A surface that mixes carboxylates with exposed nonpolar side chains sets a binder two tasks: it must cover the greasy groups, and it must leave each nearby acid either a polar partner or access to water. The largely helical site considered here, on a PH domain-containing protein from Nocardiopsaceae, is such a surface. The binder is an antibody Fv, with each chain numbered sequentially. Every structure and binding outcome here is computed, and none is measured.

Target: MTDPDLQLTPEEEDFYAKSSITVVFDIFADTATRIGGKYVHLADHAATEEERRHWKAKIYEVRDQRRAADPDDREALVAHIKRWQAEVARLKDR

Starting heavy and light chains: VH: QVQLVQSGAEVKKPGASVKVSCKASGYDFKKYIIHWVRQAPGQGLEWMGYIIAFPNFTKYNEKFRGKATMTSDTSASTAYMELSSLRSDDTAVYYCARQSGSKMYFEYWGQGTTVTVSS VL: DIVMTQSPSTLSASVGDRVTITCKASQDISNKLAWYQQKPGKAPKLLISDASTLASGVPSRFSGSGSGTEFTLTISSLQPDDFATYFCQQTYSSSATFGQGTKLEIK

Predicted structure:
């Protein structure tokens, strides 16, 4: 959890610390769907088999992380949310 | 003092749409979650979904997905709910309510907006 | 969805009576239950949170109990102001669900 891109702003920390765990999980699940959908799009439009395989590996990684997530582990859920939102933002023009 | 003030009553024909507003005051609007709850005449309370202004997020009761669209305007401290393709069974009182912090119950409610759909 | 079933649907009682309203959940919801009072033409008013915690300004004649799947709201000595409809709500999930309501009428 030392990746600068995974650190929350003070406002985000306040929201995720104070919101109900079930709302945090809702955002986690939605974010997983959004990044997964982006990876599906990139795989479908890949120029090479190597690129397609890369994006498909990312799809499986997100599915595995969502499946393995403990719905009561607030800190872990928030870490995934932040990481995936940053990835969605990084990929928005693709 | 926390207040939620809703827009006035609406009478609509089937097939029209309506947009209900919920203006918040007395707290930092972006820090709290707004829920929408409806009550058909003589009936109980039915949860429709919630909206968070920051981070920007919306969850719908599946029954109302495609029927309801929730938005907000943080600069106006206002939440909105639009109902599309109105039918007579959309006739109800629609409430906004603020979630109590980390708990899923509602201490503050708007006064309700009556939407009547009749031919 | 977590289904909340209230009983009775209507309850007739007199001032001074002790009344009990029951709420049953379709699954274990721990103590995650709220009670609301609603008068005609008005928004619901929170009475009880977390099954038994009285909301600010609510008279002590109101009490709540229960955990798991069965919950009760009790009014120890009914007052004229207490004739209203009462709703339970599970607060366990982010997809709130309410009981169908119990109308408390003057006998």
């Amino acid at each position: 959890m030392t990746d600068p891109d995974l650190q929350l702003t003070p406002e985000e920390e306040d929201f995720y610390a104070k919101s109900s765990i079930t709302v945090v999980f809702d955002i986690f699940a939605d974010t997983a769907t959004r990044i997964g959908g982006k990876y599906v799009h990139l795989a479908d439009h890949a120029a090479t088999e190597e690129e397609r395989r890369h994006w498909k590996a990312k799809i499986y990684e997100v599915r595995d992380q969502r499946r393995a997530a403990d719905p009561d582990d607030r800190e872990a859920l928030v870490a995934h949310i932040k990481r995936w939102q940053a990835e969605v933002a990084r990929l928005k023009d693709r | 003092q926390v207040q939620l003030v809703q827009s006035g009553a609406e009478v609509k024909k089937p097939g029209a749409s309506v947009k209900v507003s919920c203006k918040a005051s007395g707290y930092d609007f972006k820090k709290y979650i707004i829920h929408w709850v409806r009550q058909a005449p003589g009936q109980g309370l039915e949860w429709m979904g919630y909206i968070i202004a920051f981070p920007n997020f919306t969850k719908y009761n599946e029954k109302f997905r495609g029927k309801a669209t929730m938005t907000s305007d943080t600069s106006a401290s206002t939440a909105y709910m639009e109902l599309s393709s109105l039918r007579s069974d959309d006739t109800a009182v629609y409430y906004c309510a603020r979630q109590s912090g980390s708990k899923m119950y509602f201490e503050y409610w708007g006064q309700g907006t009556t939407v009547t759909v009749s031919s | 969805d977590i289904v909340m079933t209230q009983s009775p649907s209507t309850l007739s009682a007199s001032v001074g009576d002790r009344v009990t309203i029951t709420c049953k959940a379709s699954q274990d919801i721990s103590n995650k239950l709220a009670w609301y009072q609603q008068k005609p033409g008005k928004a619901p008013k929170l009475l009880i949170s977390d099954a038994s915690t009285l909301a600010s300004g609510v008279p002590s004649r109101f009490s709540g109990s229960g955990s798991g799947t069965e919950f009760t709201l009790t009014i120890s000595s009914l007052q004229p102001d207490d004739f209203a409809t009462y709703f339970c709500q599970q607060t366990y999930s982010s997809s709130a669900t309410f009981g169908q309501g119990t109308k408390l009428e003057i006998k």

Each variant is compared with its parent, the best design so far. The first substitution is heavy I52F, in CDR-H2, where isoleucine rests against target Phe15. For this variant, predicted binding is far worse. The new ring reaches target Val23 and Ile27 as well as Phe15, but is probably too bulky for the space between them.

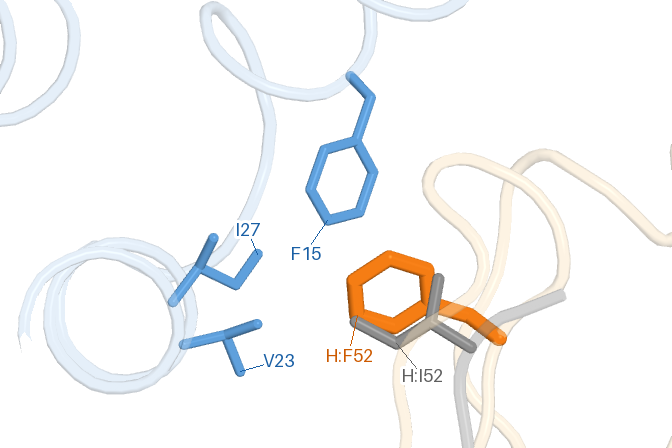
Heavy I52F, with the old side chain in gray, the new one in orange, and target Phe15, Val23 and Ile27 in blue. Dashes in these pictures mark polar contacts in a single prediction; some don't hold up in repeat predictions, and the text doesn't count them.

Heavy M104L replaces a CDR-H3 methionine that lies on target Val23. The variant is predicted to engage the target more strongly than its parent, and is carried forward. Leucine settles against target Ser20 and Thr22. Elsewhere, heavy Lys30, Ile33 and Pro55 gain packing with target Glu11, Phe15 and Tyr16, respectively, while light Ser94 leaves target Thr22. The shorter, branched side chain may let the whole interface seat better.

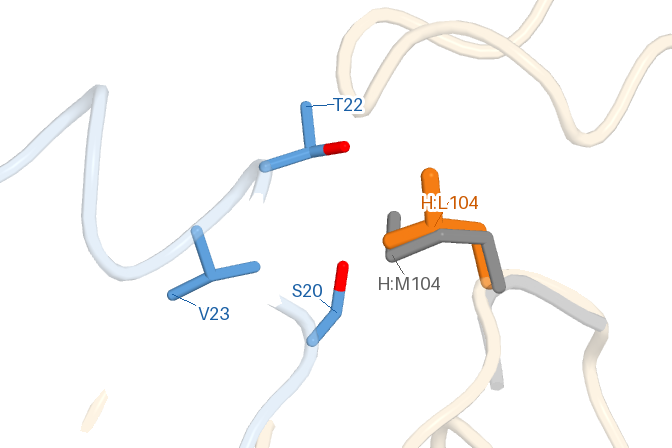
Heavy M104L with target Ser20, Thr22 and Val23.

Light S94L, in CDR-L3, changes a serine that hydrogen-bonds to target Asp26. Modelled binding moves sharply downward. The variant cannot be placed reliably on the target, so its contacts are unknown. A plausible cost is the exchange of a hydroxyl for a larger hydrocarbon group beside a carboxylate.

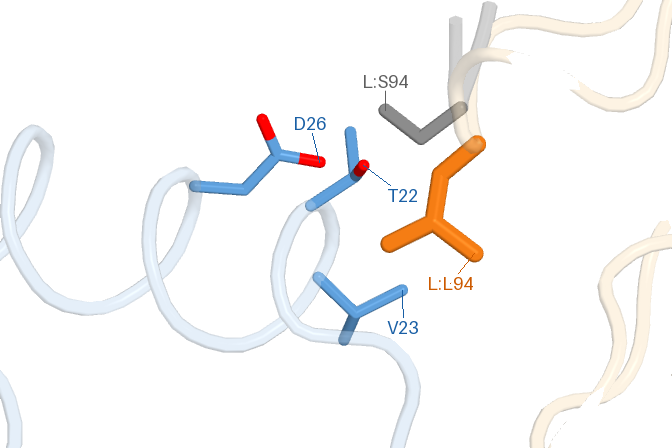
Light S94L, laid onto the parent's pose, with target Thr22, Val23 and Asp26.

Heavy F54L alters a CDR-H2 phenylalanine lying across target Thr9, Glu11 and Glu12. The substitution improves predicted binding and joins M104L in the parent. Leucine keeps both glutamate contacts and gives up Thr9. A compact aliphatic group may fit along the glutamates' methylene groups more easily than a rigid ring.

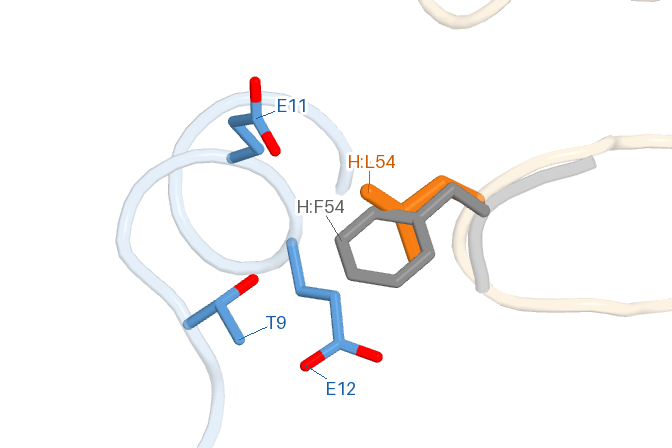
Heavy F54L with target Thr9, Glu11 and Glu12.

Heavy I52M returns to the isoleucine on target Phe15. Following this substitution, the target is expected to be bound less well than by the parent. Methionine keeps Phe15 and extends to target Ile27, but heavy Ile33 loses target Phe15 and heavy Pro55 loses target Tyr16. The longer chain seems to gain its reach at its neighbors' expense.

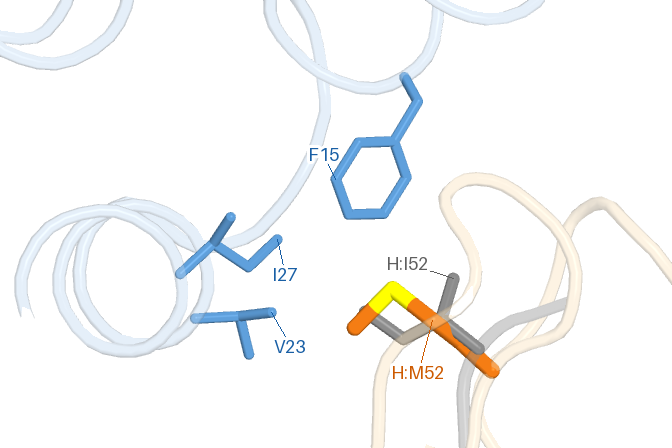
Heavy I52M with target Phe15, Val23 and Ile27.

Heavy Q99F replaces a CDR-H3 glutamine that only grazes target Ser20 and Val23. For this variant, the computed interface is weaker. Phenylalanine finds no lasting contact, and heavy Ile33, Tyr50 and Leu104 lose their packing against target Phe15, Val23 and Thr22, respectively. The ring probably displaces the residues around it.

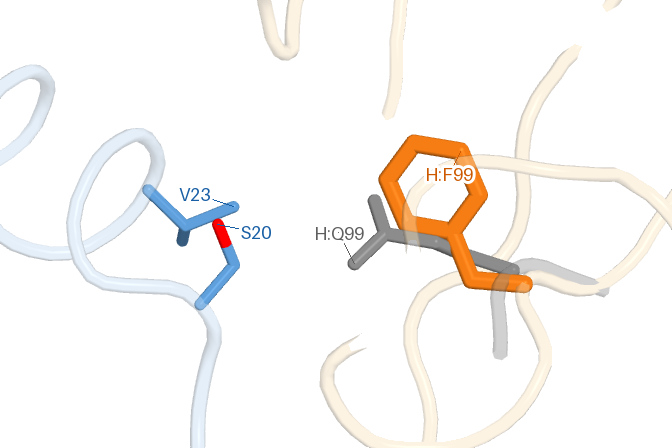
Heavy Q99F with target Ser20 and Val23.

Heavy Y50S changes a CDR-H2 tyrosine that leans on target Val23 and hydrogen-bonds to Asp26. The variant is predicted to engage the target far less strongly than the parent. Serine holds neither contact, and heavy Ile33 slips off target Phe15. A hydroxyl is still present, but apparently on too short a side chain to reach the acid.

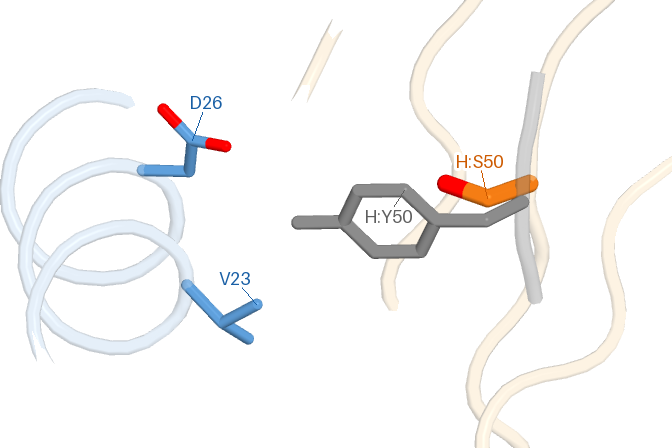
Heavy Y50S with target Val23 and Asp26.

Heavy P55L replaces the CDR-H2 proline that sits against target Phe15 and Tyr16. Modelled binding moves upward, and this variant becomes the parent. Leucine retains both aromatic partners and adds target Glu12. Heavy Leu54 now reaches target Phe15 and heavy Lys31 meets target Glu11, although heavy Asp28 also comes near that like-charged glutamate. Fuller nonpolar coverage around Phe15 likely outweighs any repulsion.

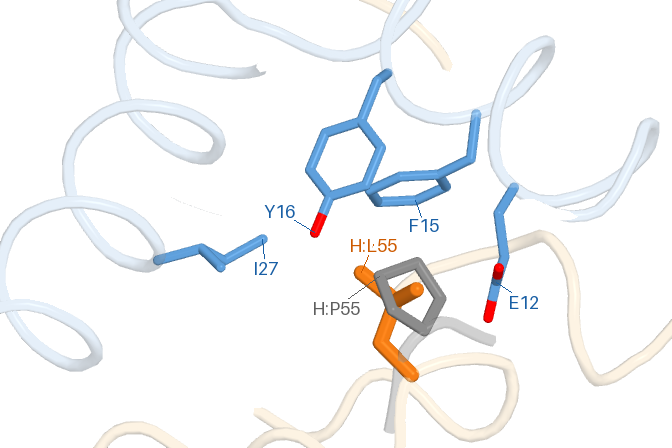
Heavy P55L with target Glu12, Phe15, Tyr16 and Ile27.

Heavy K30H, in CDR-H1, changes a lysine that forms a salt bridge with target Glu11. After the substitution, the target is expected to be bound about as well as before, and the parent is kept. Histidine hydrogen-bonds to Glu11 and lies against it, which may compensate for the lost ion pair.

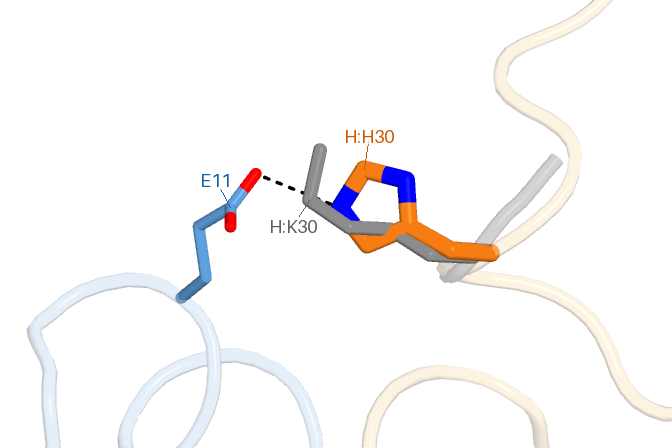
Heavy K30H with target Glu11.

Light S52N alters a CDR-L2 serine with no persistent target contact. For this variant, predicted binding is essentially unchanged. Asparagine also stays clear of the target, so the position probably has little bearing on recognition.

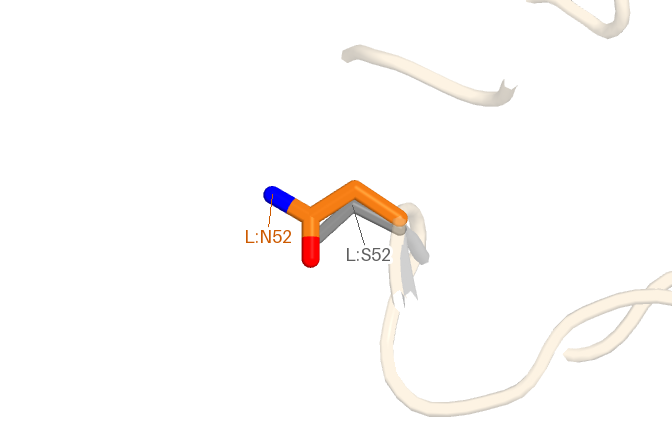
Light S52N, with no target residue near enough to be drawn.

Heavy Y50K replaces the tyrosine that, in the current parent, hydrogen-bonds to target Asp26. The variant engages the target far less strongly in the prediction, even though lysine forms a salt bridge with that aspartate. Taken with the serine variant, this suggests that the ring matters, filling space and holding a neutral donor in position. A second cation close to heavy Lys59, which already pairs with Asp26, may also be costly.

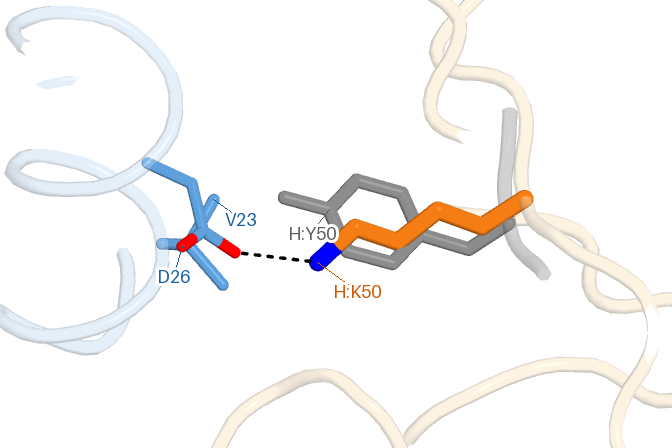
Heavy Y50K with target Val23 and Asp26.

Heavy L54D changes the leucine now touching target Glu11, Glu12 and Phe15. Modelled binding falls steeply relative to the parent. Aspartate merely brushes Glu11, and heavy Asp28 and Lys31 also draw away from that residue. The likely causes are lost nonpolar packing and repulsion from the two glutamates.

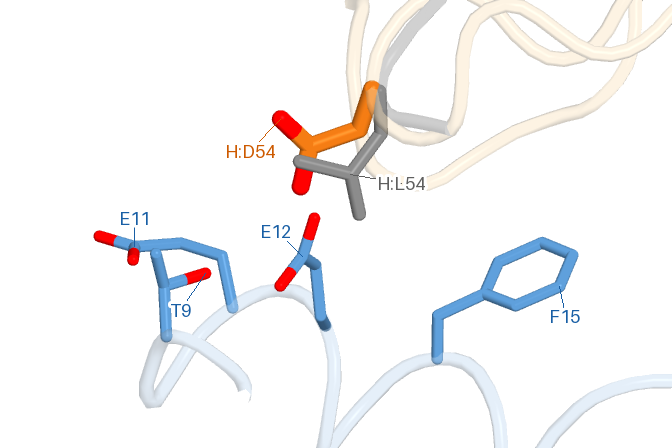
Heavy L54D with target Thr9, Glu11, Glu12 and Phe15.

Heavy K59R exchanges the CDR-H2 lysine that lies against target Asp26 and pairs with its charge. The substitution makes no real difference to predicted binding, so lysine stays. Arginine reproduces both the packing and the salt bridge, suggesting that either cation serves.

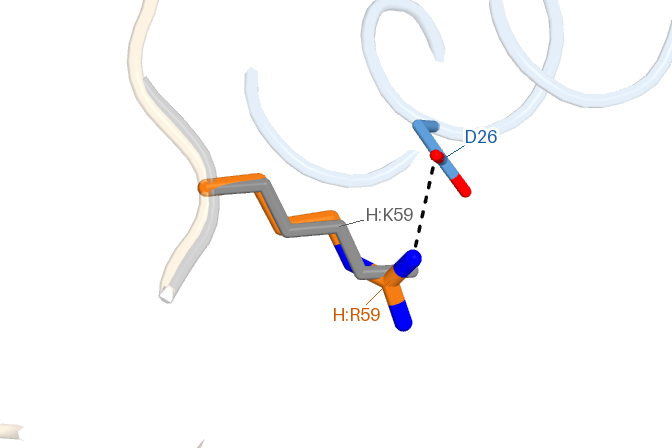
Heavy K59R with target Asp26.

Heavy L54H places an imidazole where leucine meets target Glu11, Glu12 and Phe15. Following this change, the target is expected to be bound less well than by the parent. Histidine keeps only Phe15. Heavy Lys30 gains packing with target Glu11, but heavy Lys31 loses it, and heavy Leu55 leaves target Tyr16. A flat, polar ring seems to match this surface less well than a branched hydrocarbon.

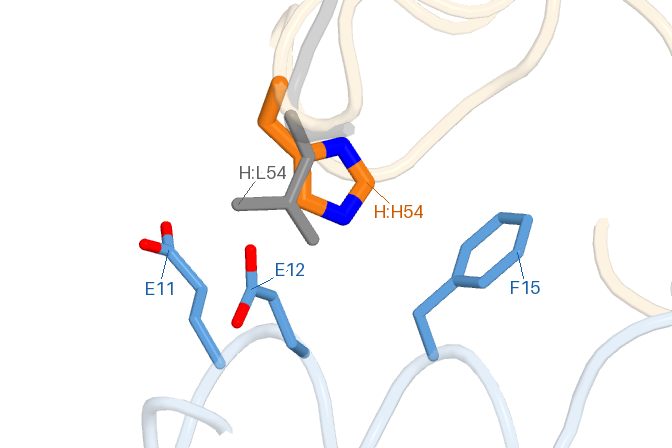
Heavy L54H with target Glu11, Glu12 and Phe15.

Heavy K31R alters a CDR-H1 lysine resting on target Glu11. For this variant, the computed interface is about as strong as the parent's, and the substitution is not retained. Arginine keeps the contact and adds salt bridges to target Glu11 and Asp14. Ion pairs near solvent often barely repay the cost of shedding water, which may be the case here.

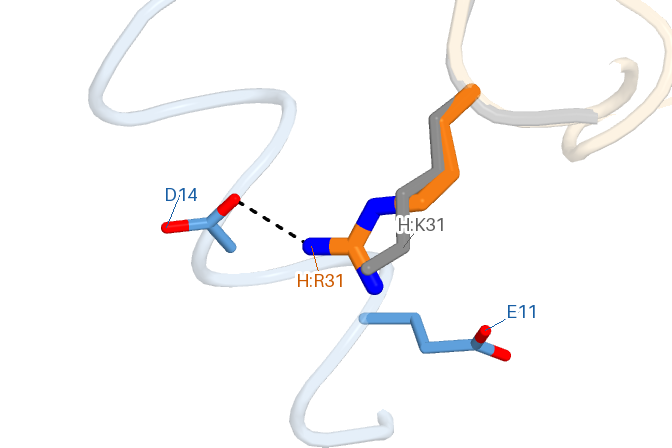
Heavy K31R with target Glu11 and Asp14.

Heavy I52L swaps the isoleucine on target Phe15 for its isomer. The variant is predicted to engage the target about as strongly as the parent, which remains in place. Leucine holds Phe15, although heavy Ile33 loses its own contact with that ring. Set beside phenylalanine and methionine, this suggests that bulk and length matter more here than the point of branching.

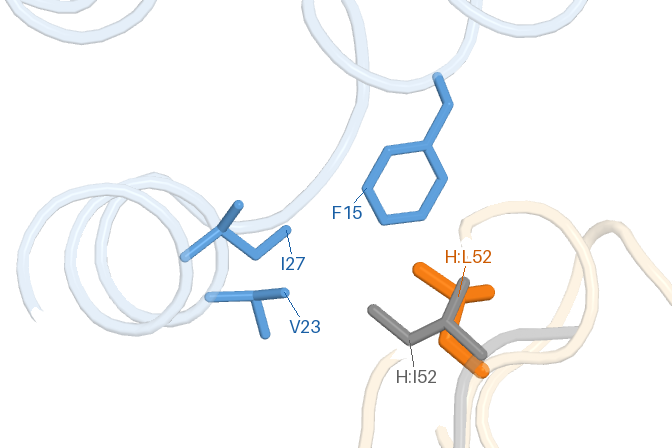
Heavy I52L with target Phe15, Val23 and Ile27.

Heavy D28N neutralizes the CDR-H1 aspartate near target Glu11. Modelled binding moves neither up nor down appreciably, and aspartate is kept. Asparagine only skims Glu11, while heavy Lys31 trades its packing there for a salt bridge with target Asp14. The like-charge approach is probably a minor burden, or its relief is offset by the rearrangement.

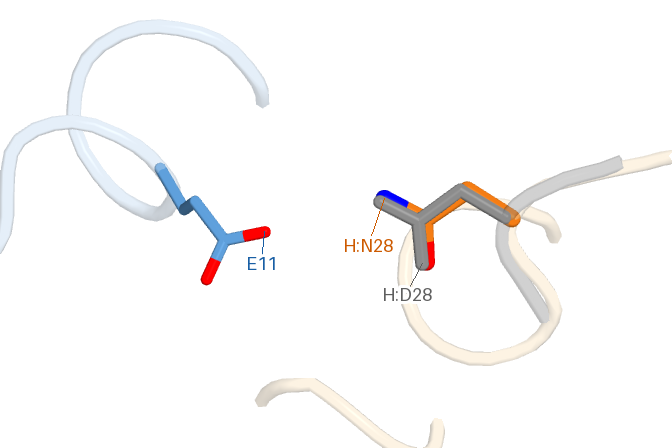
Heavy D28N with target Glu11.

Heavy I33W replaces a CDR-H1 isoleucine that spans target Phe15 and Val23. The substitution makes predicted binding far worse. Tryptophan touches the same residues, and heavy Lys31 loses its packing with target Glu11. These contacts hardly explain so large an effect, though crowding by the indole is possible.

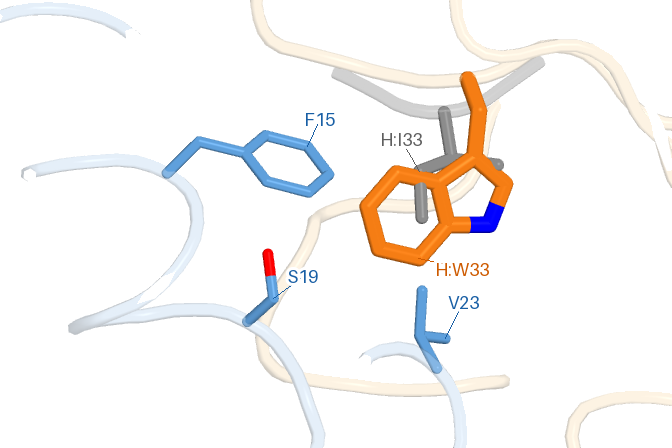
Heavy I33W with target Phe15, Ser19 and Val23.

The best design overall carries heavy M104L, F54L and P55L. It has a confidently modelled interface and is predicted to bind far better than the starting Fv.

Its sequences: VH: QVQLVQSGAEVKKPGASVKVSCKASGYDFKKYIIHWVRQAPGQGLEWMGYIIALLNFTKYNEKFRGKATMTSDTSASTAYMELSSLRSDDTAVYYCARQSGSKLYFEYWGQGTTVTVSS VL: DIVMTQSPSTLSASVGDRVTITCKASQDISNKLAWYQQKPGKAPKLLISDASTLASGVPSRFSGSGSGTEFTLTISSLQPDDFATYFCQQTYSSSATFGQGTKLEIK

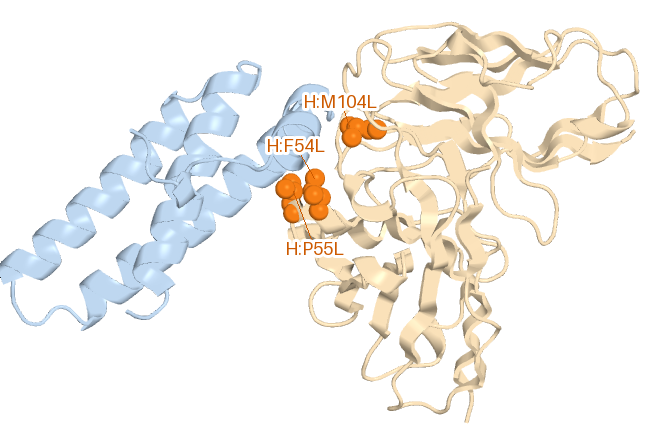
The whole final complex, with the target in pale blue, the binder in pale orange and the side chains that differ from the start as orange spheres.

Against this target, the predictions favor medium-sized, branched aliphatic side chains for packing. Heavy Ile33, Ile52, Leu54 and Leu55 gather around target Phe15, with leucine an acceptable alternative at heavy 52, and heavy Leu104 covers target Ser20 and Thr22. Heavy Phe57 lies over target Asp26, Ile27 and Asp30, though no variant tests it. The polar anchor appears to be target Asp26, served by the hydroxyls of heavy Tyr50 and light Ser94 and by lysine or arginine at heavy 59. Heavy positions 28, 30 and 31, near target Glu11, tolerate the polar substitutions tried, with no predicted gain from extra salt bridges.

The predictions disfavor large rings at heavy 33, 52 and 99, methionine at heavy 52, an acid or a ring at heavy 54, and the loss of either hydroxyl-bearing partner of target Asp26. They favor a close fit around Phe15 and an intact polar arrangement at Asp26 over simply adding contacts.